Q: The target is the D-isomer specific 2-hydroxyacid dehydrogenase NAD-binding domain-containing protein from Rotaria sp. Silwood2, possibly a single domain of it.

Target sequence: MSDSTIGIVGLGRIGLAIARRLQSMAIKKILYSGTRKKQFDSDEDKQLFSFVPFDQLLEESDFVIISCSLNSQTKNMFDSCAFKKMKKDAILINVSRGEIVDQDALYDALTTGKIAAAGNSNI

Starting antibody Fv, with heavy (H:) and light (L:) chains each numbered sequentially: VH: QVQLVQSGAEVKKPGSSVKVSCKAFGGTFRKLRISWVRQAPGQGLEWMGRIIPDSGYTNYAQKFQGRVTLIADKSTNTAYMELSSLRSEDTAVYYCAGRQFKGGILTDIIWGQGTMVTVSS VL: DIQMTQSPSSLSASVGDRVTITCRASQGIGEFLAWYQQKPEKAPKSLIYAADDLASGVPSRFSGSGSGTDFTLTISSLQPEDFATYYCQQYVSPPRTFGGGTKVEIK

Backbone model:
């Protein structure tokens, strides 16, 4: 876990809360994507967080965490094209709205072994 | 710091292939992301493609799809760009450029010195 | 492909001048925009990444701004070593296209 690359899609309030929990678990490096980078005051946070494009986040992350809001730009953001760019061993965790993920594409990616696992927090 | 050293200039005939090497020193090769960029004489920069050495994942500009092959040899810390079916308009300086990962977001791009490839009959 | 339109294509300026170069993307690229400086017969050199973050060792007279589609590189007081060609590049998606370049010349 601690040597894994974590990618967070949407570093808003929820994304930051997730990042702080990961930090307490000795995670040293977190990639995040969005349209705007986040300003950090501390050198520790500047080293912890890396602002990267969505495609790069997919290519490099062992864990991909969806915490962005659902809107016209994020609906079906995770489609067949996105899953093709993800690492074979990647785990997808959606803590936001289900419509951000194309469910048919997800099923295909899981059943063909394109990614390792997926989960959500619809509780 | 990471340094990228490229192979020497080449003169090629139309229809042949060229293979340019880019050797990495002073860093962890498999953590690099290596792009290839060319520049024809008097012209601007043109992105050709990118390789992730650890996975072998490649991504090519459509213009070069089918003619360019990017290779990473982790045992020698060397990336290669092979361009086939050469034409006179492929005459250019070819650069490799690597992303240096230092604490994540700090992405210094390290450029090789360039390799002149001249295609003439 | 995302087209990057850079202007002007060339400009003439004197030492001490404020120089502004613009770059426009054909679609939104967020803040994933880099700037490079290239001198004749040399490899490009990174100046700015993520629209406004200076690369290591780059003088503070260089600054970047913008997000979305419109971006600016500014040199606040031009120095003799700044006469070069400048390129923008989007790196949000492949192909990671460059602008056409801006040649900054001595007036």

A: All structures and outcomes here come from computation, not from experiment.

Q: The first step is L:G30H in CDR-L1, where the glycine grazes the target's T35. Does predicted binding rise?

A: No, it falls, and the change is dropped. The histidine cannot be placed with confidence. Its polar ring may fit poorly here, but the contacts offer no explanation.

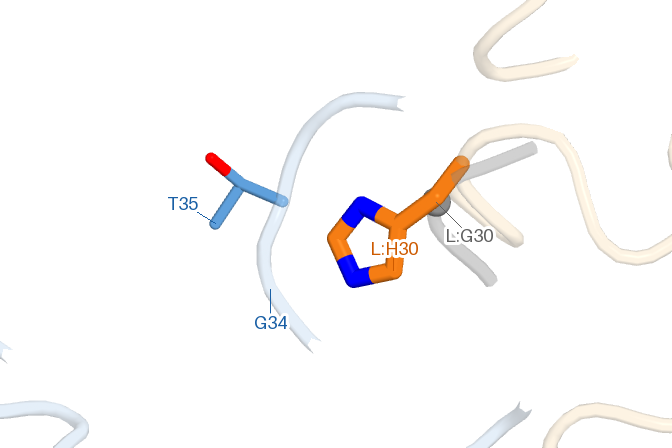
L:G30H near target G34 and T35, with the old side chain in gray, the new one in orange and target residues in blue. Each close-up shows one of several predicted models, with close polar atoms joined by dashes; the discussion ignores those that don't recur across predictions.

Q: Next is H:Y57R + L:G30I. The CDR-H2 tyrosine rests against target E59, and the glycine grazes T35. Is this predicted to be better, worse or the same as the best design so far?

A: Better, so both carry forward. H:R57 hydrogen-bonds to the target backbone at K85 and M86, while L:I30 nestles against T35 and F51. H:F101 gains contact with target L31 and E60, and H:R99 loses its hydrogen bond to Q56. Isoleucine plausibly suits the nonpolar surface of T35 and F51, though neither change can be credited alone.

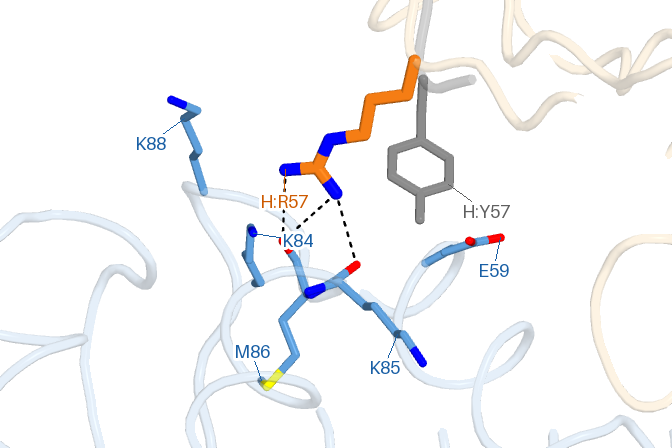
H:Y57R beside target E59, K84, K85 and M86.

Q: In H:R99S + L:S93T, the CDR-H3 arginine now only brushes target Q56, and the CDR-L3 serine has no lasting contact. Is predicted binding up, down or flat?

A: Up, and both stay. H:S99 makes no consistent contact, and L:T93 just reaches target D55. Shedding a long, underused charged side chain may help, but these faint contacts do not explain the gain.

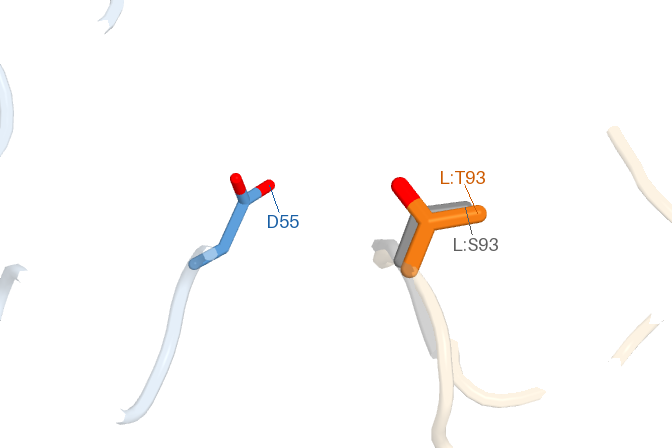
L:S93T near target D55.

Q: H:K102G + H:G103S + H:G104T reworks CDR-H3. Of the old residues, only H:G103 skims the target, at S50. Does the model say this favors or disfavors binding?

A: It favors binding, and all three are kept. The new contacts are light: H:G102 with target K29, L31 and E60, H:S103 with K29 and S50, and H:T104 with K29, K46, Q47, F49 and S50. Removing a positive charge near K29 may let the loop settle closer, though the changes' separate effects are unknown.

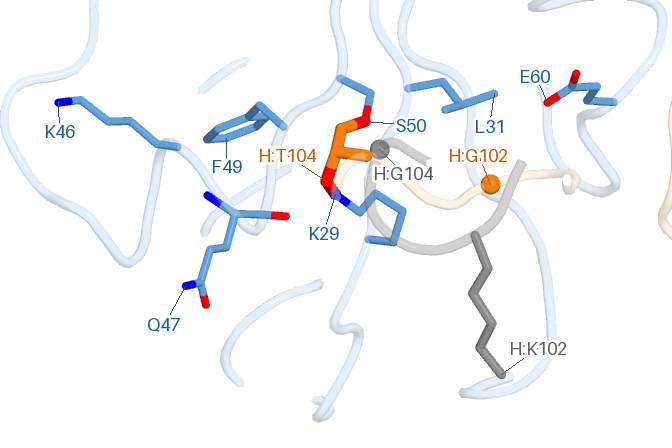
H:K102G and H:G104T near target K29, L31, F49, S50 and E60, with the old binder overlaid on the new pose.

Q: H:I52 in CDR-H2 leans on target E59. Should H:I52L be avoided?

A: No, it boosts predicted binding and is kept. Leucine leans on the same glutamate, so there is no new partner to explain the gain. Branching farther from the backbone may fit it better against the carbon stem of E59.

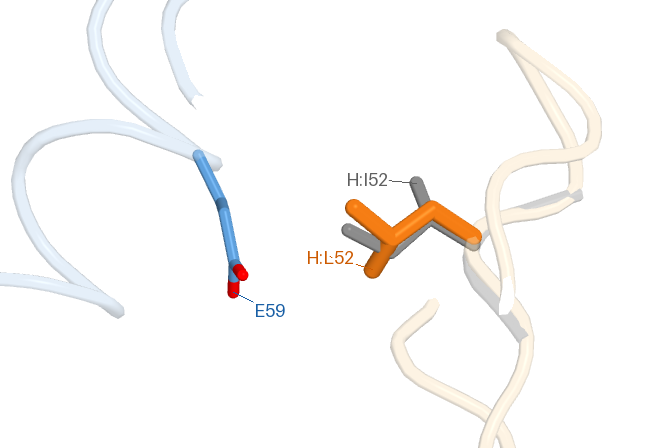
H:I52L against target E59.

Q: Now H:R33Y + L:V92Y. The CDR-H1 arginine lies against target Q56 and forms salt bridges with E59 and E60, while the CDR-L3 valine grazes P53. Does predicted binding rise?

A: No, it falls, and neither is kept. H:Y33 still lies against Q56 but cannot form salt bridges, and L:Y92 only grazes P53. H:R57 rests on E59 and K85 but loses its hydrogen bond to K85, and L:E31 stops leaning on K37. The missing charge beside the acidic helix is a likely cause.

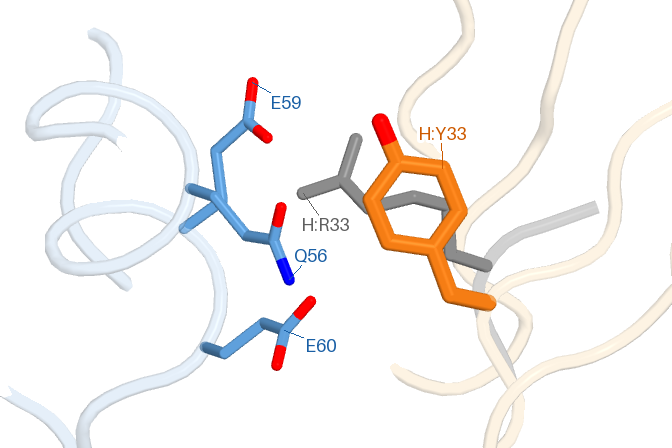
H:R33Y facing target Q56, E59 and E60.

Q: H:R33S + H:N59H + H:F101Y replaces that arginine, a CDR-H2 asparagine that brushes target E59, and a CDR-H3 phenylalanine lying on E60. Is the prediction better, worse or the same?

A: Worse, so the set is discarded. H:S33 scarcely reaches E60, while H:H59 and H:Y101 keep their predecessors' contacts. Hydrogen bonds from H:R57 to K85 and from L:R96 to Q56 disappear. Serine is short and uncharged, which may account for the loss, though it is not tested alone.

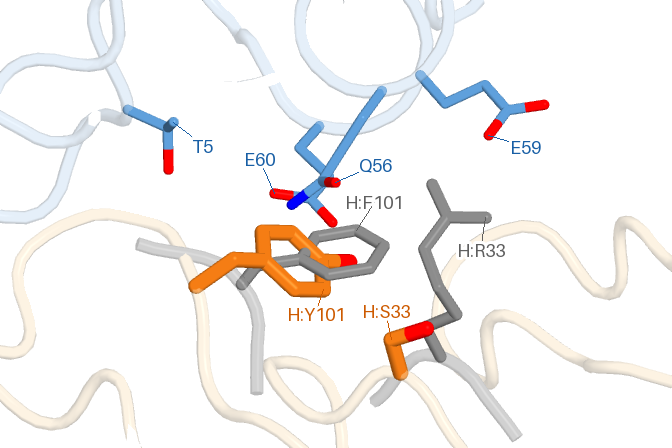
H:R33S and H:F101Y near target T5, Q56, E59 and E60.

Q: H:R33Y + H:D54S changes the salt-bridging arginine and a CDR-H2 aspartate with no regular target contact. Is predicted binding up, down or flat?

A: Down, and both are dropped. H:S54 stays out of contact. H:Y33 lies against Q56 and E60 and hydrogen-bonds to E59 and E60, suggesting that neutral hydrogen bonds are a poor substitute for charge pairing here. Backbone hydrogen bonds are also lost, from H:K31 to target D3 and from H:R57 to K85 and M86.

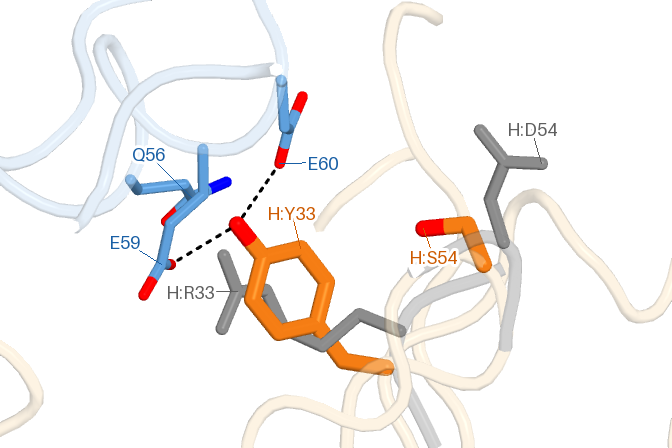
H:R33Y and H:D54S, with target Q56, E59 and E60.

Q: In H:F29I + L:V92Y, the CDR-H1 phenylalanine has no lasting target contact, and the valine grazes P53. Does the pair favor or disfavor predicted binding?

A: It disfavors binding and is not kept. H:I29 remains out of contact, and L:Y92 gets no more from P53 than valine does. H:L106 gains contact with target L31, but H:K31 loses its bond to D3. The phenylalanine may support the shape of CDR-H1, although the tyrosine could equally be responsible.

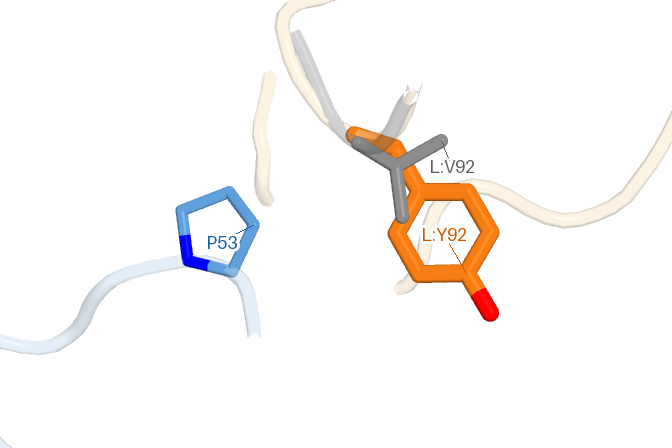
L:V92Y beside target P53.

Q: What about H:R33Y alone, replacing the arginine that meets target Q56, E59 and E60? Should it be avoided?

A: Yes, predicted binding drops, so arginine stays. Tyrosine keeps the Q56 contact and hydrogen-bonds to E59, but the salt bridges go, as does the bond from H:R57 to M86. This step isolates the change and supports the inference that the neighboring glutamates want a positive partner.

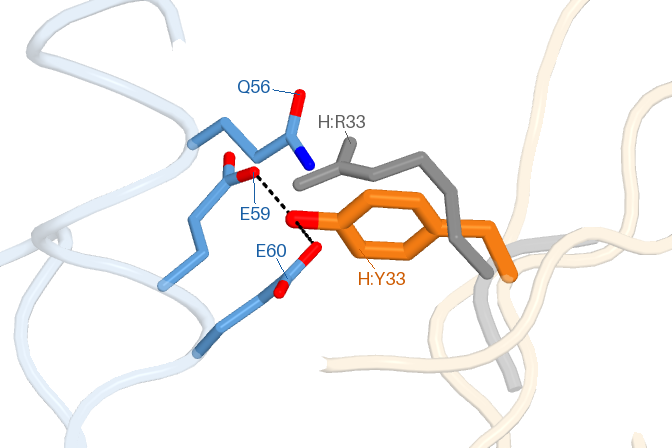
H:R33Y alone, with target Q56, E59 and E60.

Q: L:P94A replaces a CDR-L3 proline that has no consistent target contact. Does predicted binding rise?

A: No, it stays about flat, and the best design so far is unchanged. Alanine does not engage the target either, though L:E31 stops leaning on K37. The proline's rigidity seems to matter little here.

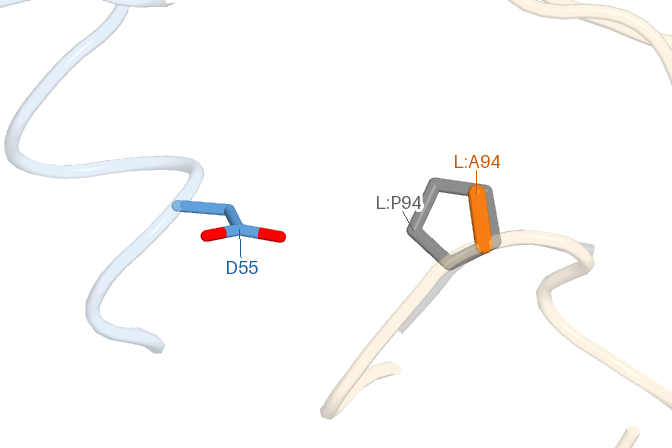
L:P94A near target D55.

Q: In H:L52A + H:F101Y + H:L106G, H:L52 leans on target E59, H:F101 lies on E60, and H:L106 in CDR-H3 skims S50. Is the prediction better, worse or the same?

A: Worse, and none carries forward. H:A52 and H:G106 fall out of contact, while H:Y101 stays on E60. H:R57 settles against E59 and K85, and the H:G102 backbone bonds to E60, but hydrogen bonds to D3, Q56 and the K85 backbone are lost. Trimming the leucines probably leaves gaps, though no single change can be blamed.

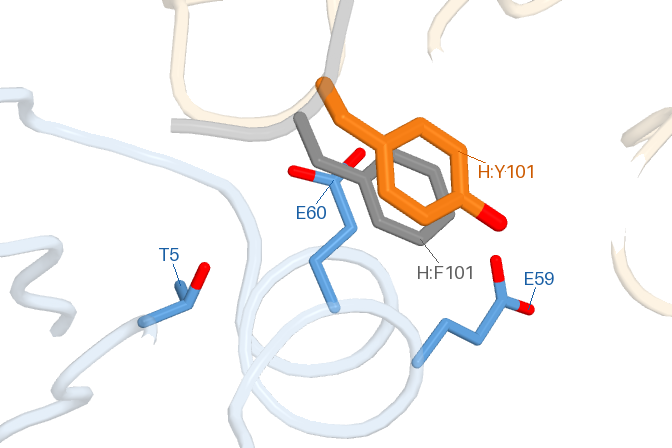
H:F101Y near target T5, E59 and E60.

Q: H:R57 hydrogen-bonds to the target backbone at K84, K85 and M86. With H:R57A, is predicted binding up, down or flat?

A: Roughly flat, and arginine is retained. Alanine gives up those bonds with no replacement, so they appear to add little overall, perhaps because fixing a flexible side chain and stripping its water offsets them. This hints that the earlier paired gain owed more to L:G30I or to removing the tyrosine.

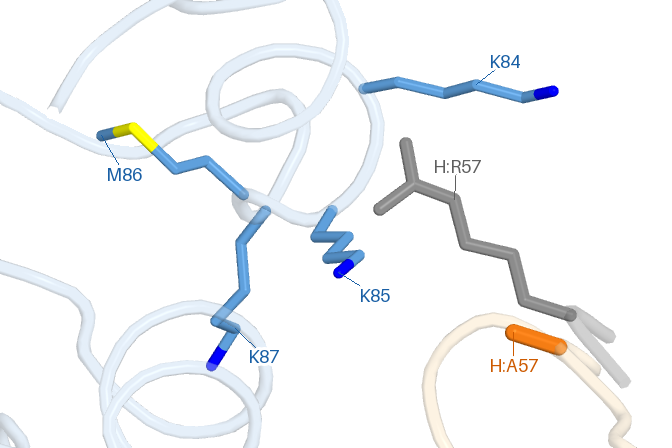
H:R57A beside target K84, K85, M86 and K87.

Q: H:R33Y + H:F101I replaces the arginine paired with target E59 and E60 and the ring lying on E60. Does this favor or disfavor predicted binding?

A: It disfavors binding and is discarded. H:I101 still rests on E60, but H:Y33 hardly reaches it. H:R57 gains contact with K85, while H:K31 loses its bond to D3 and L:E31 stops leaning on K37. The lost salt bridges could suffice to explain this, leaving isoleucine's own effect unclear.

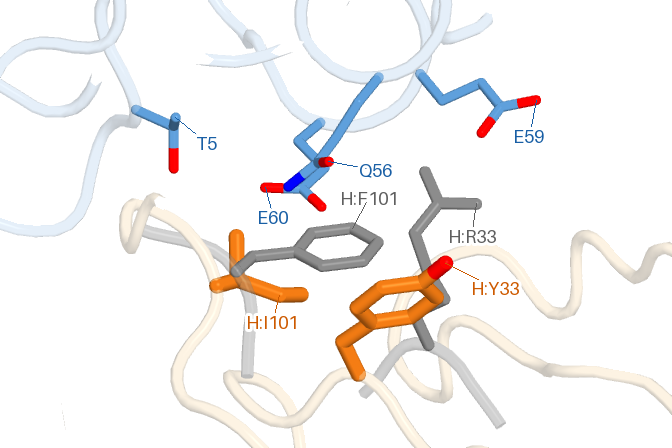
H:R33Y and H:F101I near target T5, Q56, E59 and E60.

Q: H:R33Y + L:P94A changes the same arginine and the proline that does not engage the target. Should it be avoided?

A: Yes, predicted binding drops, and neither is kept. H:Y33 hydrogen-bonds to E59 and rests on E60, while L:A94 remains out of contact. L:R96 loses its bond to Q56, and L:E31 stops leaning on K37. Since L:P94A alone is about neutral, losing the arginine is the likely cause.

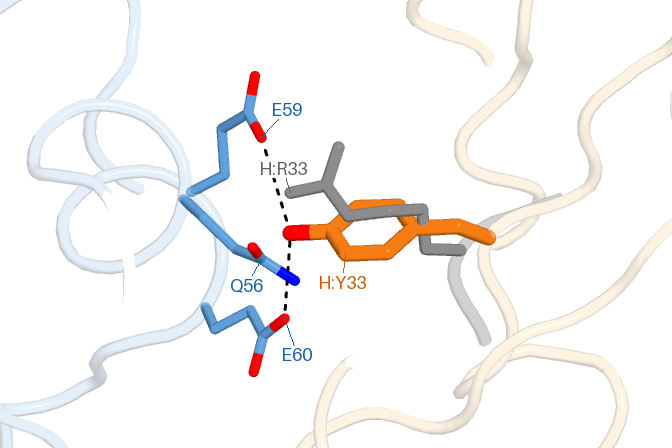
H:R33Y beside target Q56, E59 and E60.

Q: Which design is best overall?

A: The one from step five, carrying H:I52L + H:Y57R + H:R99S + H:K102G + H:G103S + H:G104T + L:G30I + L:S93T. It is predicted to bind far better than the start, with a confidently modelled interface.

Final sequence: VH: QVQLVQSGAEVKKPGSSVKVSCKAFGGTFRKLRISWVRQAPGQGLEWMGRILPDSGRTNYAQKFQGRVTLIADKSTNTAYMELSSLRSEDTAVYYCAGSQFGSTILTDIIWGQGTMVTVSS VL: DIQMTQSPSSLSASVGDRVTITCRASQGIIEFLAWYQQKPEKAPKSLIYAADDLASGVPSRFSGSGSGTDFTLTISSLQPEDFATYYCQQYVTPPRTFGGGTKVEIK

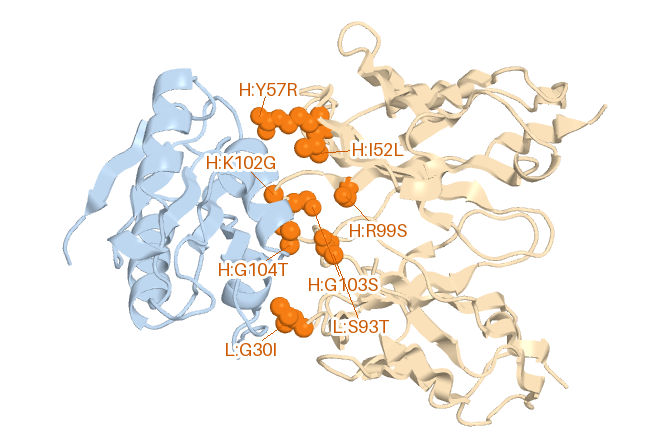
The whole final complex, with the target in pale blue, the binder in pale orange and side chains that differ from the start as orange spheres.

Q: What does this target want from a binder?

A: The predictions favor positive charge and close packing at the helix bearing Q56, E59 and E60. The evidence is clearest for arginine at H:33 and for leucine over isoleucine at H:52. H:R50 also pairs with E59, H:F101 covers E60, and L:R96 hydrogen-bonds to Q56.

On the light chain, nonpolar and aromatic side chains at L:I30, L:F32 and L:Y91 cover the target's T35, F51, V52 and P53. Acidic L:D52 and L:D53 pair with K37, which L:E31 and L:A50 also hold by hydrogen bonds. Of these positions, only L:30 is varied, so the rest are supported by modelled contacts alone.

Small, uncharged residues at H:99 and H:102 to H:104 are favored as parts of combined changes, while H:57 and L:94 tolerate alanine. The predictions argue against histidine at L:30, against shrinking H:L52 and H:L106 together, and against the combinations containing L:V92Y. Most consistently, they disfavor giving up the positive charge at H:33.